Biochemist: What surface of this Bdellovibrionales glycine cleavage system H protein does the antibody Fv cover?

Structural biologist: A largely acidic patch of strands, loops and the start of a helix, with some exposed hydrophobic side chains. Structures and outcomes here are all computed, with no measured affinities behind them.

Biochemist: The target sequence is MGFHVPEDLYYTKEHEWAQVDENIVTVGLTEFAQDQLGEVVYVDLPEEGQKVTQGQTFGVVESVKAVSDLFAPVSGTVIEVNSSLLDDPSSLNDDPNNDGWLVRIEMDSEKELANLLRAPEYKKLISEK

The starting Fv, numbered sequentially along each chain, is VH: EVQLQESGPSLVKPSQTLSLTCSVTGDSITSNAWSWIRKFPGNKLEYMGYIRSNGNTYYHPSLKSRISITRDTSKNQYYLQLNSVTTEDTATYYCARSNYDYWGQGTSVTVSS VL: DIVLTQSPATLSVTPGDSVSLSCRASQSVGKFLHWYQQKSHESPRLLIKYGKNLESGIPSRFSGSGSGTDFTLSINSVETEDFGMYFCQQVQSFPRTFGGGTKLEIK

This is the structural model for those sequences.
């Protein structure tokens, strides 16, 4: 049984996905990440206007099992935050690639995308030993 | 400091291919995404498509059978080709950086017999 | 495609007047709406990003408001250099789309 890993996304080694539309990057947790976390009960997200840096934390997710940092896939400015997750984070588990999105970032440069994984590399990362 | 400039023919005959060049200075075309936009007579703007830093292209659905956006990274230029033009393709054509902060001056293209 | 409807089509004013230009979207675009000015024989000039964020170098008499489907560009005390065309653009969805424009002209 494999996890859904869309081919048109970018991935971090910390299990975030990034969808790129021109200079706007939408960020979320992979299906693998939410499966490892279990039931999410709380999420802490940055404010609109905050700067984020590739590879550094921008937020926190807490599940019944664990607390985990959220890492920025690209450097830029947070333009939008999924405020529905603050009220009810269940979309992170139920629909991680769509309704479970976390933030949208106006990225500073496309250069940083070269540091991210594509679907084949991410599938290898999450494959069982 | 970033400057874009369109160049190409001002007159193209129907059924021919429109070919335009955007020359970029002050930024590398491999560091950003780059768009083509056109303005029809009557002040209607149409987004045509863009090319990403990795060379992937994304086109307006109404144009996807006729449009091609390409680049030459060694010349720091990107290009528009529009096949099988008609008089309806008469417009001013702009190149722009995809965050829309820098635009070329535009080049007027008339499609006429 | 998301359709943007700008109104009025033409707005005739005297320098010093304050004005508001409307842009309505056929479906929500959140805050993902930009405003441009285009004077005769010039390229579009980005004024406002994401509904309300004033671009560097743009005079403070320009402001943007709204979200979702209804957006407004306001010009406080119009100056002679402000006459020209104004366009909105949505950047929520591909393909990006523009409004039909509002012509701001001298009365």
């Amino acid at each position: 049984m494999g996890f859904h890993v869309p081919e048109d996304l970018y991935y971090t080694k910390e299990h975030e996905w990034a969808q790129v539309d021109e200079n706007i990057v939408t960020v979320g947790l992979t299906e693998f990440a939410q499966d490892q976390l279990g039931e999410v009960v709380y999420v802490d997200l940055p404010e609109e206007g905050q700067k984020v840096t590739q590879g550094q934390t921008f937020g926190v997710v807490e599940s019944v099992k664990a607390v985990s940092d959220l890492f920025a896939p690209v450097s830029g400015t947070v333009i939008e935050v999924n405020s529905s997750l603050l009220d009810d984070p269940s979309s992170l588990n139920d629909d991680p690639n769509n309704d479970g999105w976390l933030v949208r970032i106006e990225m500073d440069s496309e250069k940083e995308l070269a540091n991210l994984l594509r679907a084949p590399e991410y599938k290898k990362l999450i494959s069982e030993k | 400091e970033v400057q874009l400039q369109e160049s190409g023919p001002s007159l193209v005959k129907p059924s021919q291919t429109l070919s335009l060049t955007c020359s970029v200075t002050g930024d590398s075309i491999t560091s950003n995404a780059w768009s083509w936009i056109r303005k029809f007579p009557g002040n209607k703007l149409e987004y045509m498509g863009y090319i990403r830093s990795n060379g992937n292209t994304y086109y307006h659905p109404s144009l996807k059978s006729r449009i091609s956006i390409t680049r030459d990274t060694s010349k720091n230029q990107y290009y528009l080709q529009l096949n099988s033009v008609t008089t309806e393709d008469t417009a001013t054509y702009y190149c722009a950086r995809s965050n829309y902060d820098y635009w070329g001056q535009g080049t007027s293209v008339t499609v006429s017999s | 495609d998301i359709v943007l409807t700008q109104s009025p089509a033409t707005l005739s004013v005297t320098p010093g007047d304050s004005v508001s230009l409307s842009c309505r979207a056929s479906q929500s675009v959140g805050k993902f709406l930009h405003w441009y000015q285009q004077k005769s024989h010039e390229s579009p000039r980005l004024l406002i990003k994401y509904g309300k964020n004033l671009e560097s170098g743009i005079p403070s008499r320009f402001s943007g408001s709204g979200s979702g489907t209804d957006f407004t560009l306001s010009i406080n005390s119009v100056e002679t250099e402000d006459f020209g065309m104004y366009f909105c653009q949505q950047v929520q969805s591909f393909p990006r789309t523009f409004g039909g424009g509002t012509k701001l002209e001298i009365k």

With that as the reference, what does heavy-chain A33→G do in CDR-H1?

Structural biologist: The alanine only grazes target E110, and predicted affinity is essentially unchanged. Glycine grazes it too, so the methyl seems dispensable. Heavy-chain R52 gains a hydrogen bond to the target's V20 backbone, while heavy-chain S98 loses its bond to target E22. The reference stays.

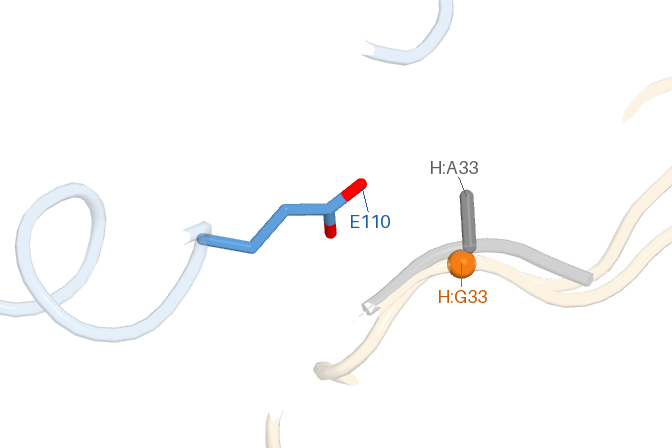
Heavy-chain A33→G beside target E110, with the old side chain gray, the new one orange and target residues blue. These views use one predicted model apiece and draw its polar contacts as dashes; the text counts only contacts that most of the models share.

Biochemist: And light-chain G30→S, in CDR-L1?

Structural biologist: The glycine has no steady target contact. The mutant is predicted to bind more tightly and becomes the reference. Serine hydrogen-bonds to target E80, plausibly helping by offering a small donor to a carboxylate. Light-chain R96 also gains a bond to the target's D21 backbone.

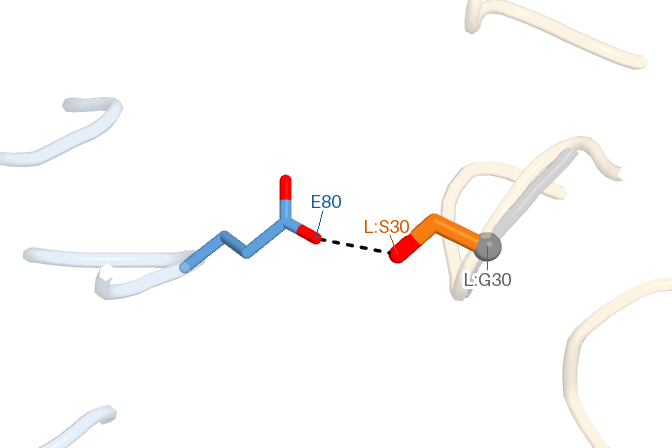
Light-chain G30→S with target E80.

Biochemist: What about light-chain R96→G, in CDR-L3?

Structural biologist: Besides that backbone bond, the arginine forms salt bridges with target D21 and E22 and rests against E22. The predicted loss is large, and no reliable pose emerges. This acidic loop probably needs its positive partner.

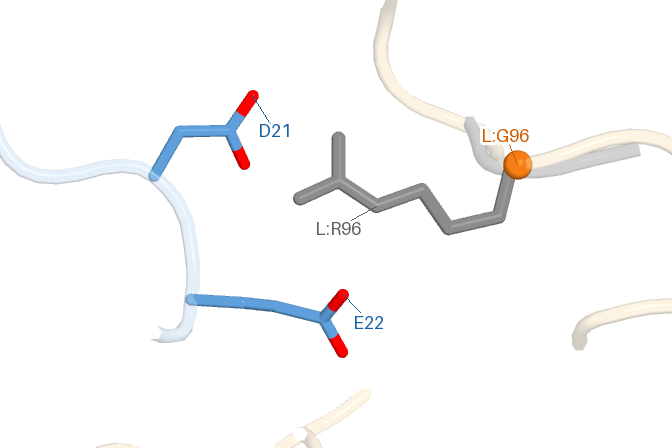
Light-chain R96→G overlaid on the reference pose, with target D21 and E22.

Biochemist: How does light-chain Y50→L fare in CDR-L2?

Structural biologist: The tyrosine lies against target I24, I79 and E106, and hydrogen-bonds to E106. Predicted affinity is much lower. Leucine retains only the I79 contact, suggesting that hydrophobicity alone cannot replace a broad ring with a polar tip.

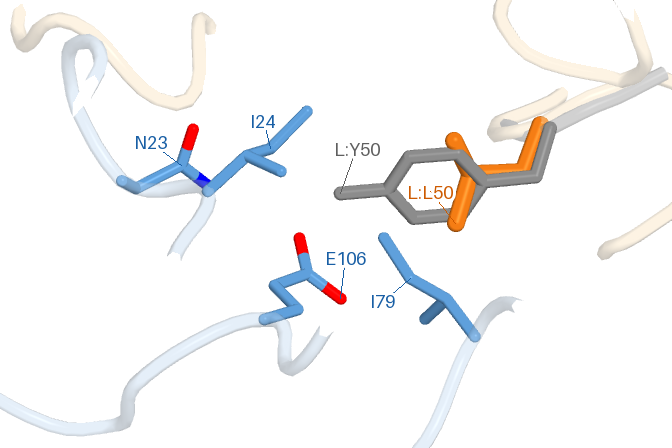
Light-chain Y50→L among target N23, I24, I79 and E106.

Biochemist: What happens with heavy-chain S53→R, in CDR-H2?

Structural biologist: The serine nestles against target E110, hydrogen-bonding through both backbone and side chain. The modelled interface deteriorates sharply. Arginine keeps the backbone bond and touches target E110 and K111, but forms no salt bridge; light-chain Y50 also slips off target I24. Bulk, or positive charge near that lysine, may be the problem.

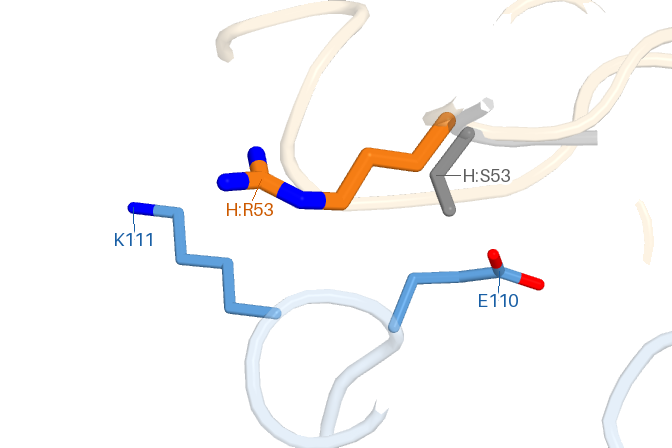
Heavy-chain S53→R beside target E110 and K111.

Biochemist: Take heavy-chain A33→H / light-chain S30→N.

Structural biologist: The alanine brushes target E110, and the serine bonds to target E80. This is a large predicted loss, leaving the binding pose uncertain. Histidine might crowd the interface, or asparagine might fit E80 poorly; the pair cannot tell us which.

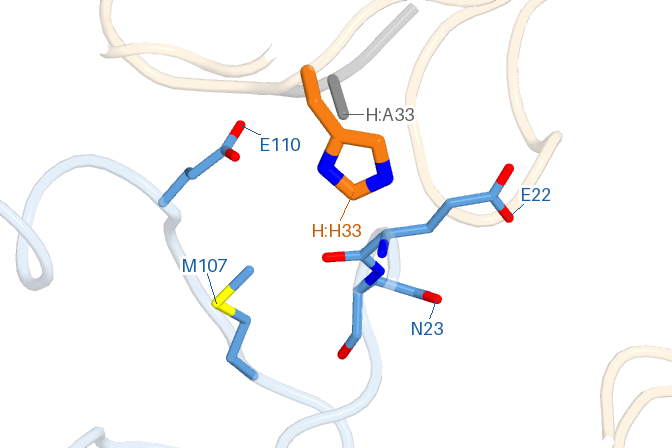
Heavy-chain A33→H near target E22, N23, M107 and E110.

Biochemist: And light-chain Y50→T?

Structural biologist: This replaces the ring spanning target I24, I79 and E106. The mutant is predicted to bind far more weakly and has no dependable pose. Threonine offers a hydroxyl, but is probably too short to bridge those residues.

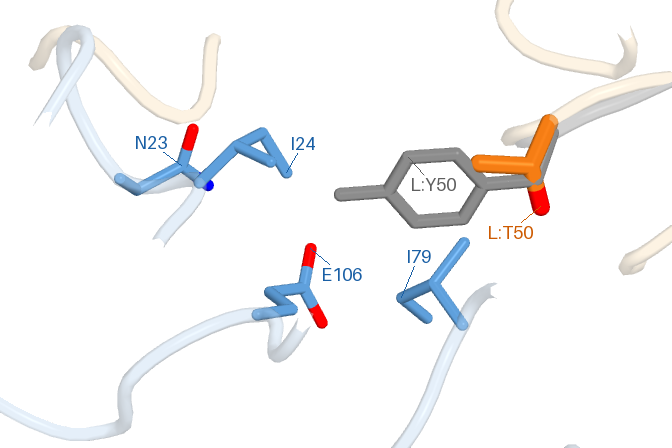
Light-chain Y50→T overlaid on the reference pose, with target N23, I24, I79 and E106.

Biochemist: What of heavy-chain S35→R / S53→R?

Structural biologist: The serines hydrogen-bond to target E22 and E110, respectively. Predicted affinity is far lower, with no convincing placement of the Fv. Adding positive charge evidently does not guarantee a fit to an acidic surface. Since heavy-chain S53→R is damaging alone, the other arginine's effect remains unknown.

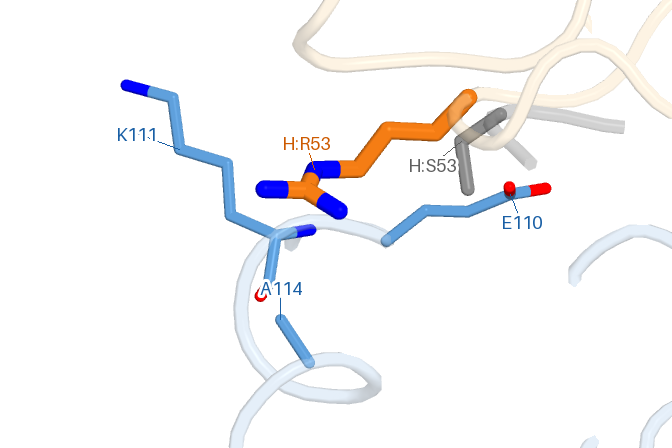
Heavy-chain S53→R with target E110, K111 and A114.

Biochemist: How about heavy-chain Y50→D / light-chain Y50→M?

Structural biologist: The heavy-chain tyrosine leans on target E22 and bonds to its backbone; the light-chain one covers target I24, I79 and E106. The modelled interface deteriorates badly, and no trustworthy pose remains. Aspartate could repel E22, while methionine lacks the ring and hydroxyl. Either or both could be responsible.

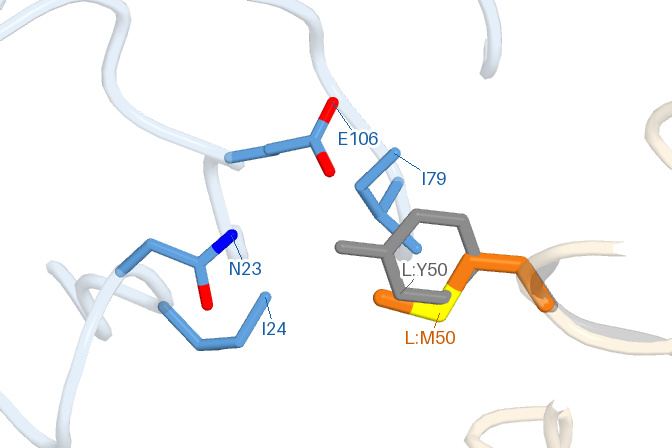
Light-chain Y50→M overlaid on the reference pose, with target N23, I24, I79 and E106.

Biochemist: What does heavy-chain S31→D / N32→H do in CDR-H1?

Structural biologist: The serine shares a backbone-to-backbone hydrogen bond with target E110 and touches target K111; the asparagine only skims E110. The predicted gain is large, making this the reference. Aspartate preserves the serine's contacts, and histidine settles against target S109. That packing may help, as may negative charge near K111, although no salt bridge appears. Neither change can be credited separately.

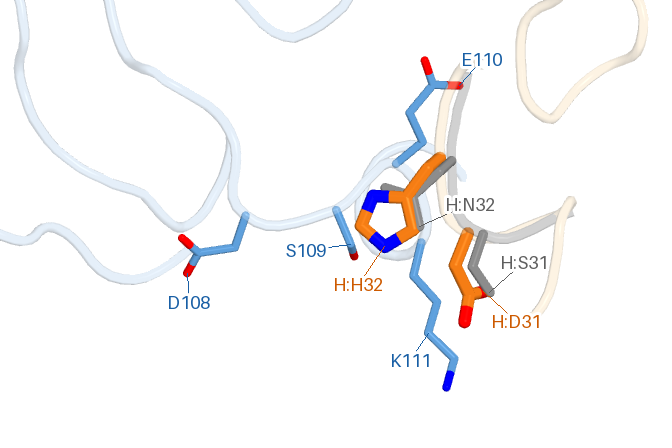
Heavy-chain S31→D / N32→H alongside target D108, S109, E110 and K111.

Biochemist: And heavy-chain A33→P / S53→G?

Structural biologist: Both old residues neighbor target E110, the alanine loosely and the serine through hydrogen bonds. Predicted affinity holds about level, so the reference stands. Proline contacts target E22 and E110, and glycine keeps the backbone bond. Heavy-chain R52 gains packing against E110 but loses its bond to target Y10, while heavy-chain H32 and N99 leave target S109 and N23. Gains and losses may cancel.

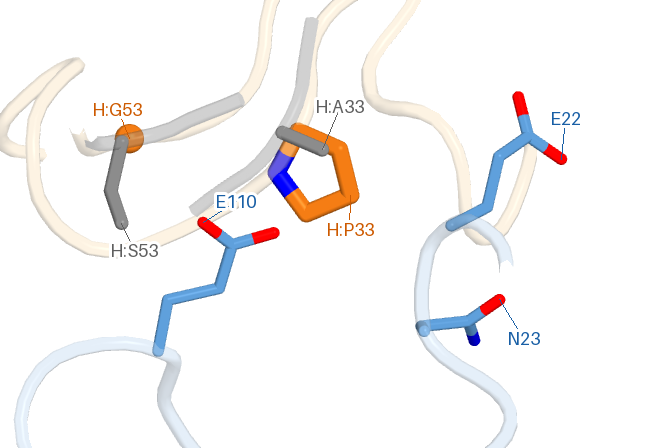
Heavy-chain A33→P / S53→G with target E22, N23 and E110.

Biochemist: What about heavy-chain R52→L, in CDR-H2?

Structural biologist: The arginine hydrogen-bonds to target Y10, lies against V20 and forms a salt bridge with E110. The mutant is predicted to bind much more weakly. Leucine touches V20 and E110 but supplies neither charge nor a side-chain donor, the likely cost. Neighboring heavy-chain residues form new hydrogen bonds, apparently without compensating, and other packing is lost.

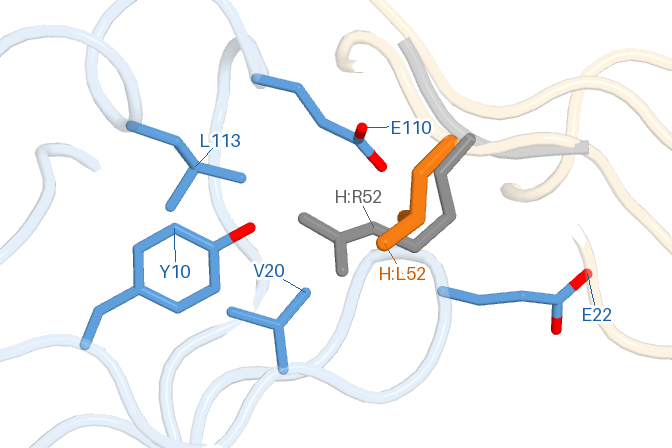
Heavy-chain R52→L among target Y10, V20, E22, E110 and L113.

Biochemist: How does heavy-chain N54→S / N99→P turn out?

Structural biologist: The first asparagine, in CDR-H2, grazes target Y10 and E110; the second, in CDR-H3, rests on target N23. There is no clear predicted difference, and the reference is kept. Serine only brushes target E110, and proline target N23 and E106. Light-chain Y50 gains a bond to N23, but light-chain R96 loses its bond to the target's D21 backbone. Such exchanges may balance out.

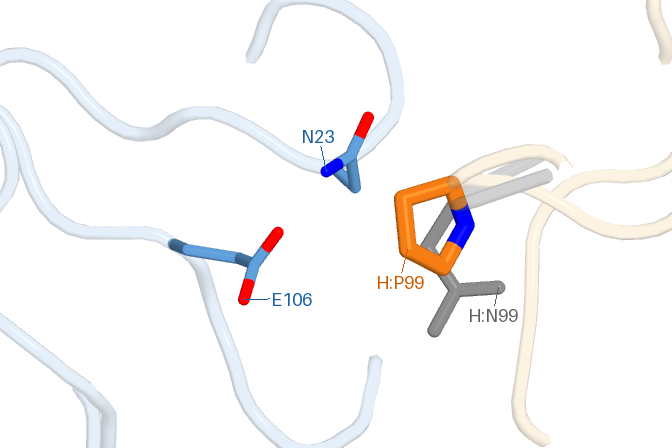
Heavy-chain N99→P near target N23 and E106.

Biochemist: And heavy-chain S98→N / N99→H, in CDR-H3?

Structural biologist: The serine sits against target E22 and hydrogen-bonds to it, while the asparagine contacts target N23. Predicted affinity is lower. Histidine touches target N23 and E106 and bonds to the M107 backbone, but the new asparagine makes only glancing contacts. A poorer fit at E22 may outweigh the additions, though the changes are not separated.

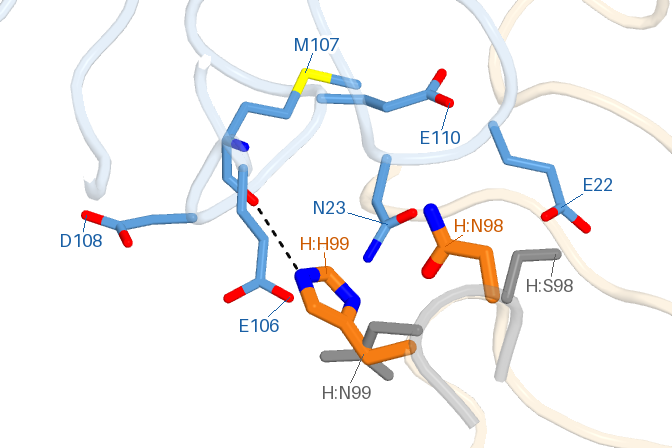
Heavy-chain S98→N / N99→H with target E22, N23, E106, M107, D108 and E110.

Biochemist: What does heavy-chain S53→G / N99→P give?

Structural biologist: The serine bonds to target E110, and the asparagine touches target N23. The modelled interface improves, and this becomes the reference. Glycine keeps the backbone bond, and proline meets target E106. Heavy-chain D31, A33 and R52 gain contacts with target S109, E22 and E110, respectively, while heavy-chain H32, Y47 and Y100 lose packing. The loops may settle more favorably, but the contacts do not clearly explain the gain, and each change was neutral with a different partner.

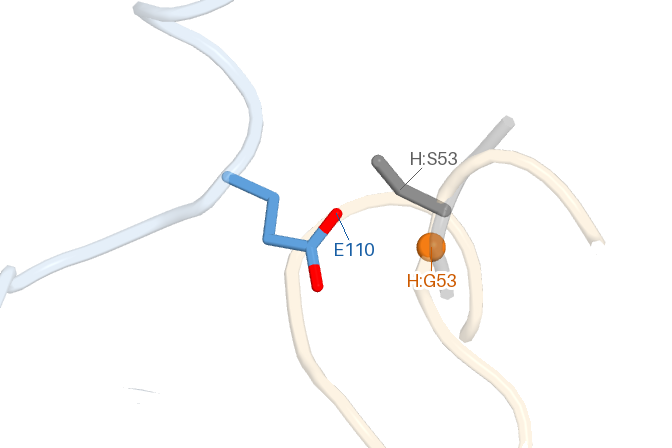
Heavy-chain S53→G beside target E110.

Biochemist: Which design is best overall?

Structural biologist: That one, carrying light-chain G30→S and heavy-chain S31→D / N32→H / S53→G / N99→P. Its interface is confidently modelled, and its predicted affinity is far higher than at the start.

Its sequence is VH: EVQLQESGPSLVKPSQTLSLTCSVTGDSITDHAWSWIRKFPGNKLEYMGYIRGNGNTYYHPSLKSRISITRDTSKNQYYLQLNSVTTEDTATYYCARSPYDYWGQGTSVTVSS VL: DIVLTQSPATLSVTPGDSVSLSCRASQSVSKFLHWYQQKSHESPRLLIKYGKNLESGIPSRFSGSGSGTDFTLSINSVETEDFGMYFCQQVQSFPRTFGGGTKLEIK

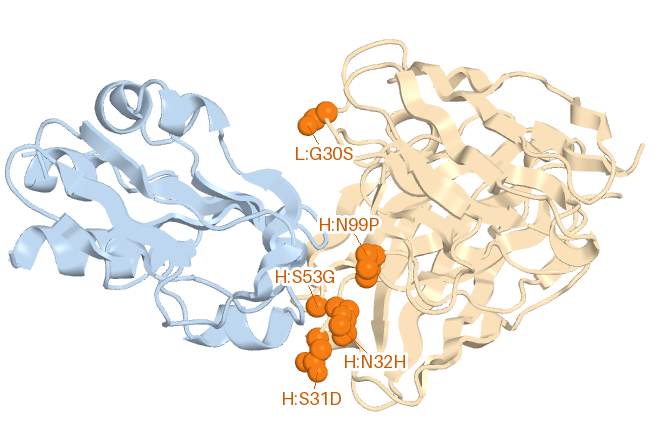
The final complex, with the target pale blue, the binder pale orange and side chains differing from the start as orange spheres.

Biochemist: So what does this target want from a binder?

Structural biologist: The predictions favor well-placed arginines: light-chain R96 at target D21 and E22, and heavy-chain R52 at target E110 and Y10. They favor light-chain Y50, whose ring covers target I24 and I79 while its hydroxyl reaches E106. Heavy-chain Y47, Y50, S98 and Y100 surround target E22 with hydrogen bonds. Light-chain F32 adds aromatic packing, and light-chain K31 and K49 pair with target E48 and E106, though these three are untested.

At the edges, they favor a small donor at light-chain 30 for target E80, and the heavy-chain pairs D31 with H32 and G53 with P99. They argue against removing either arginine, replacing light-chain Y50 with a smaller nonaromatic residue, or putting arginine at heavy-chain 53, where small residues fit even beside a glutamate.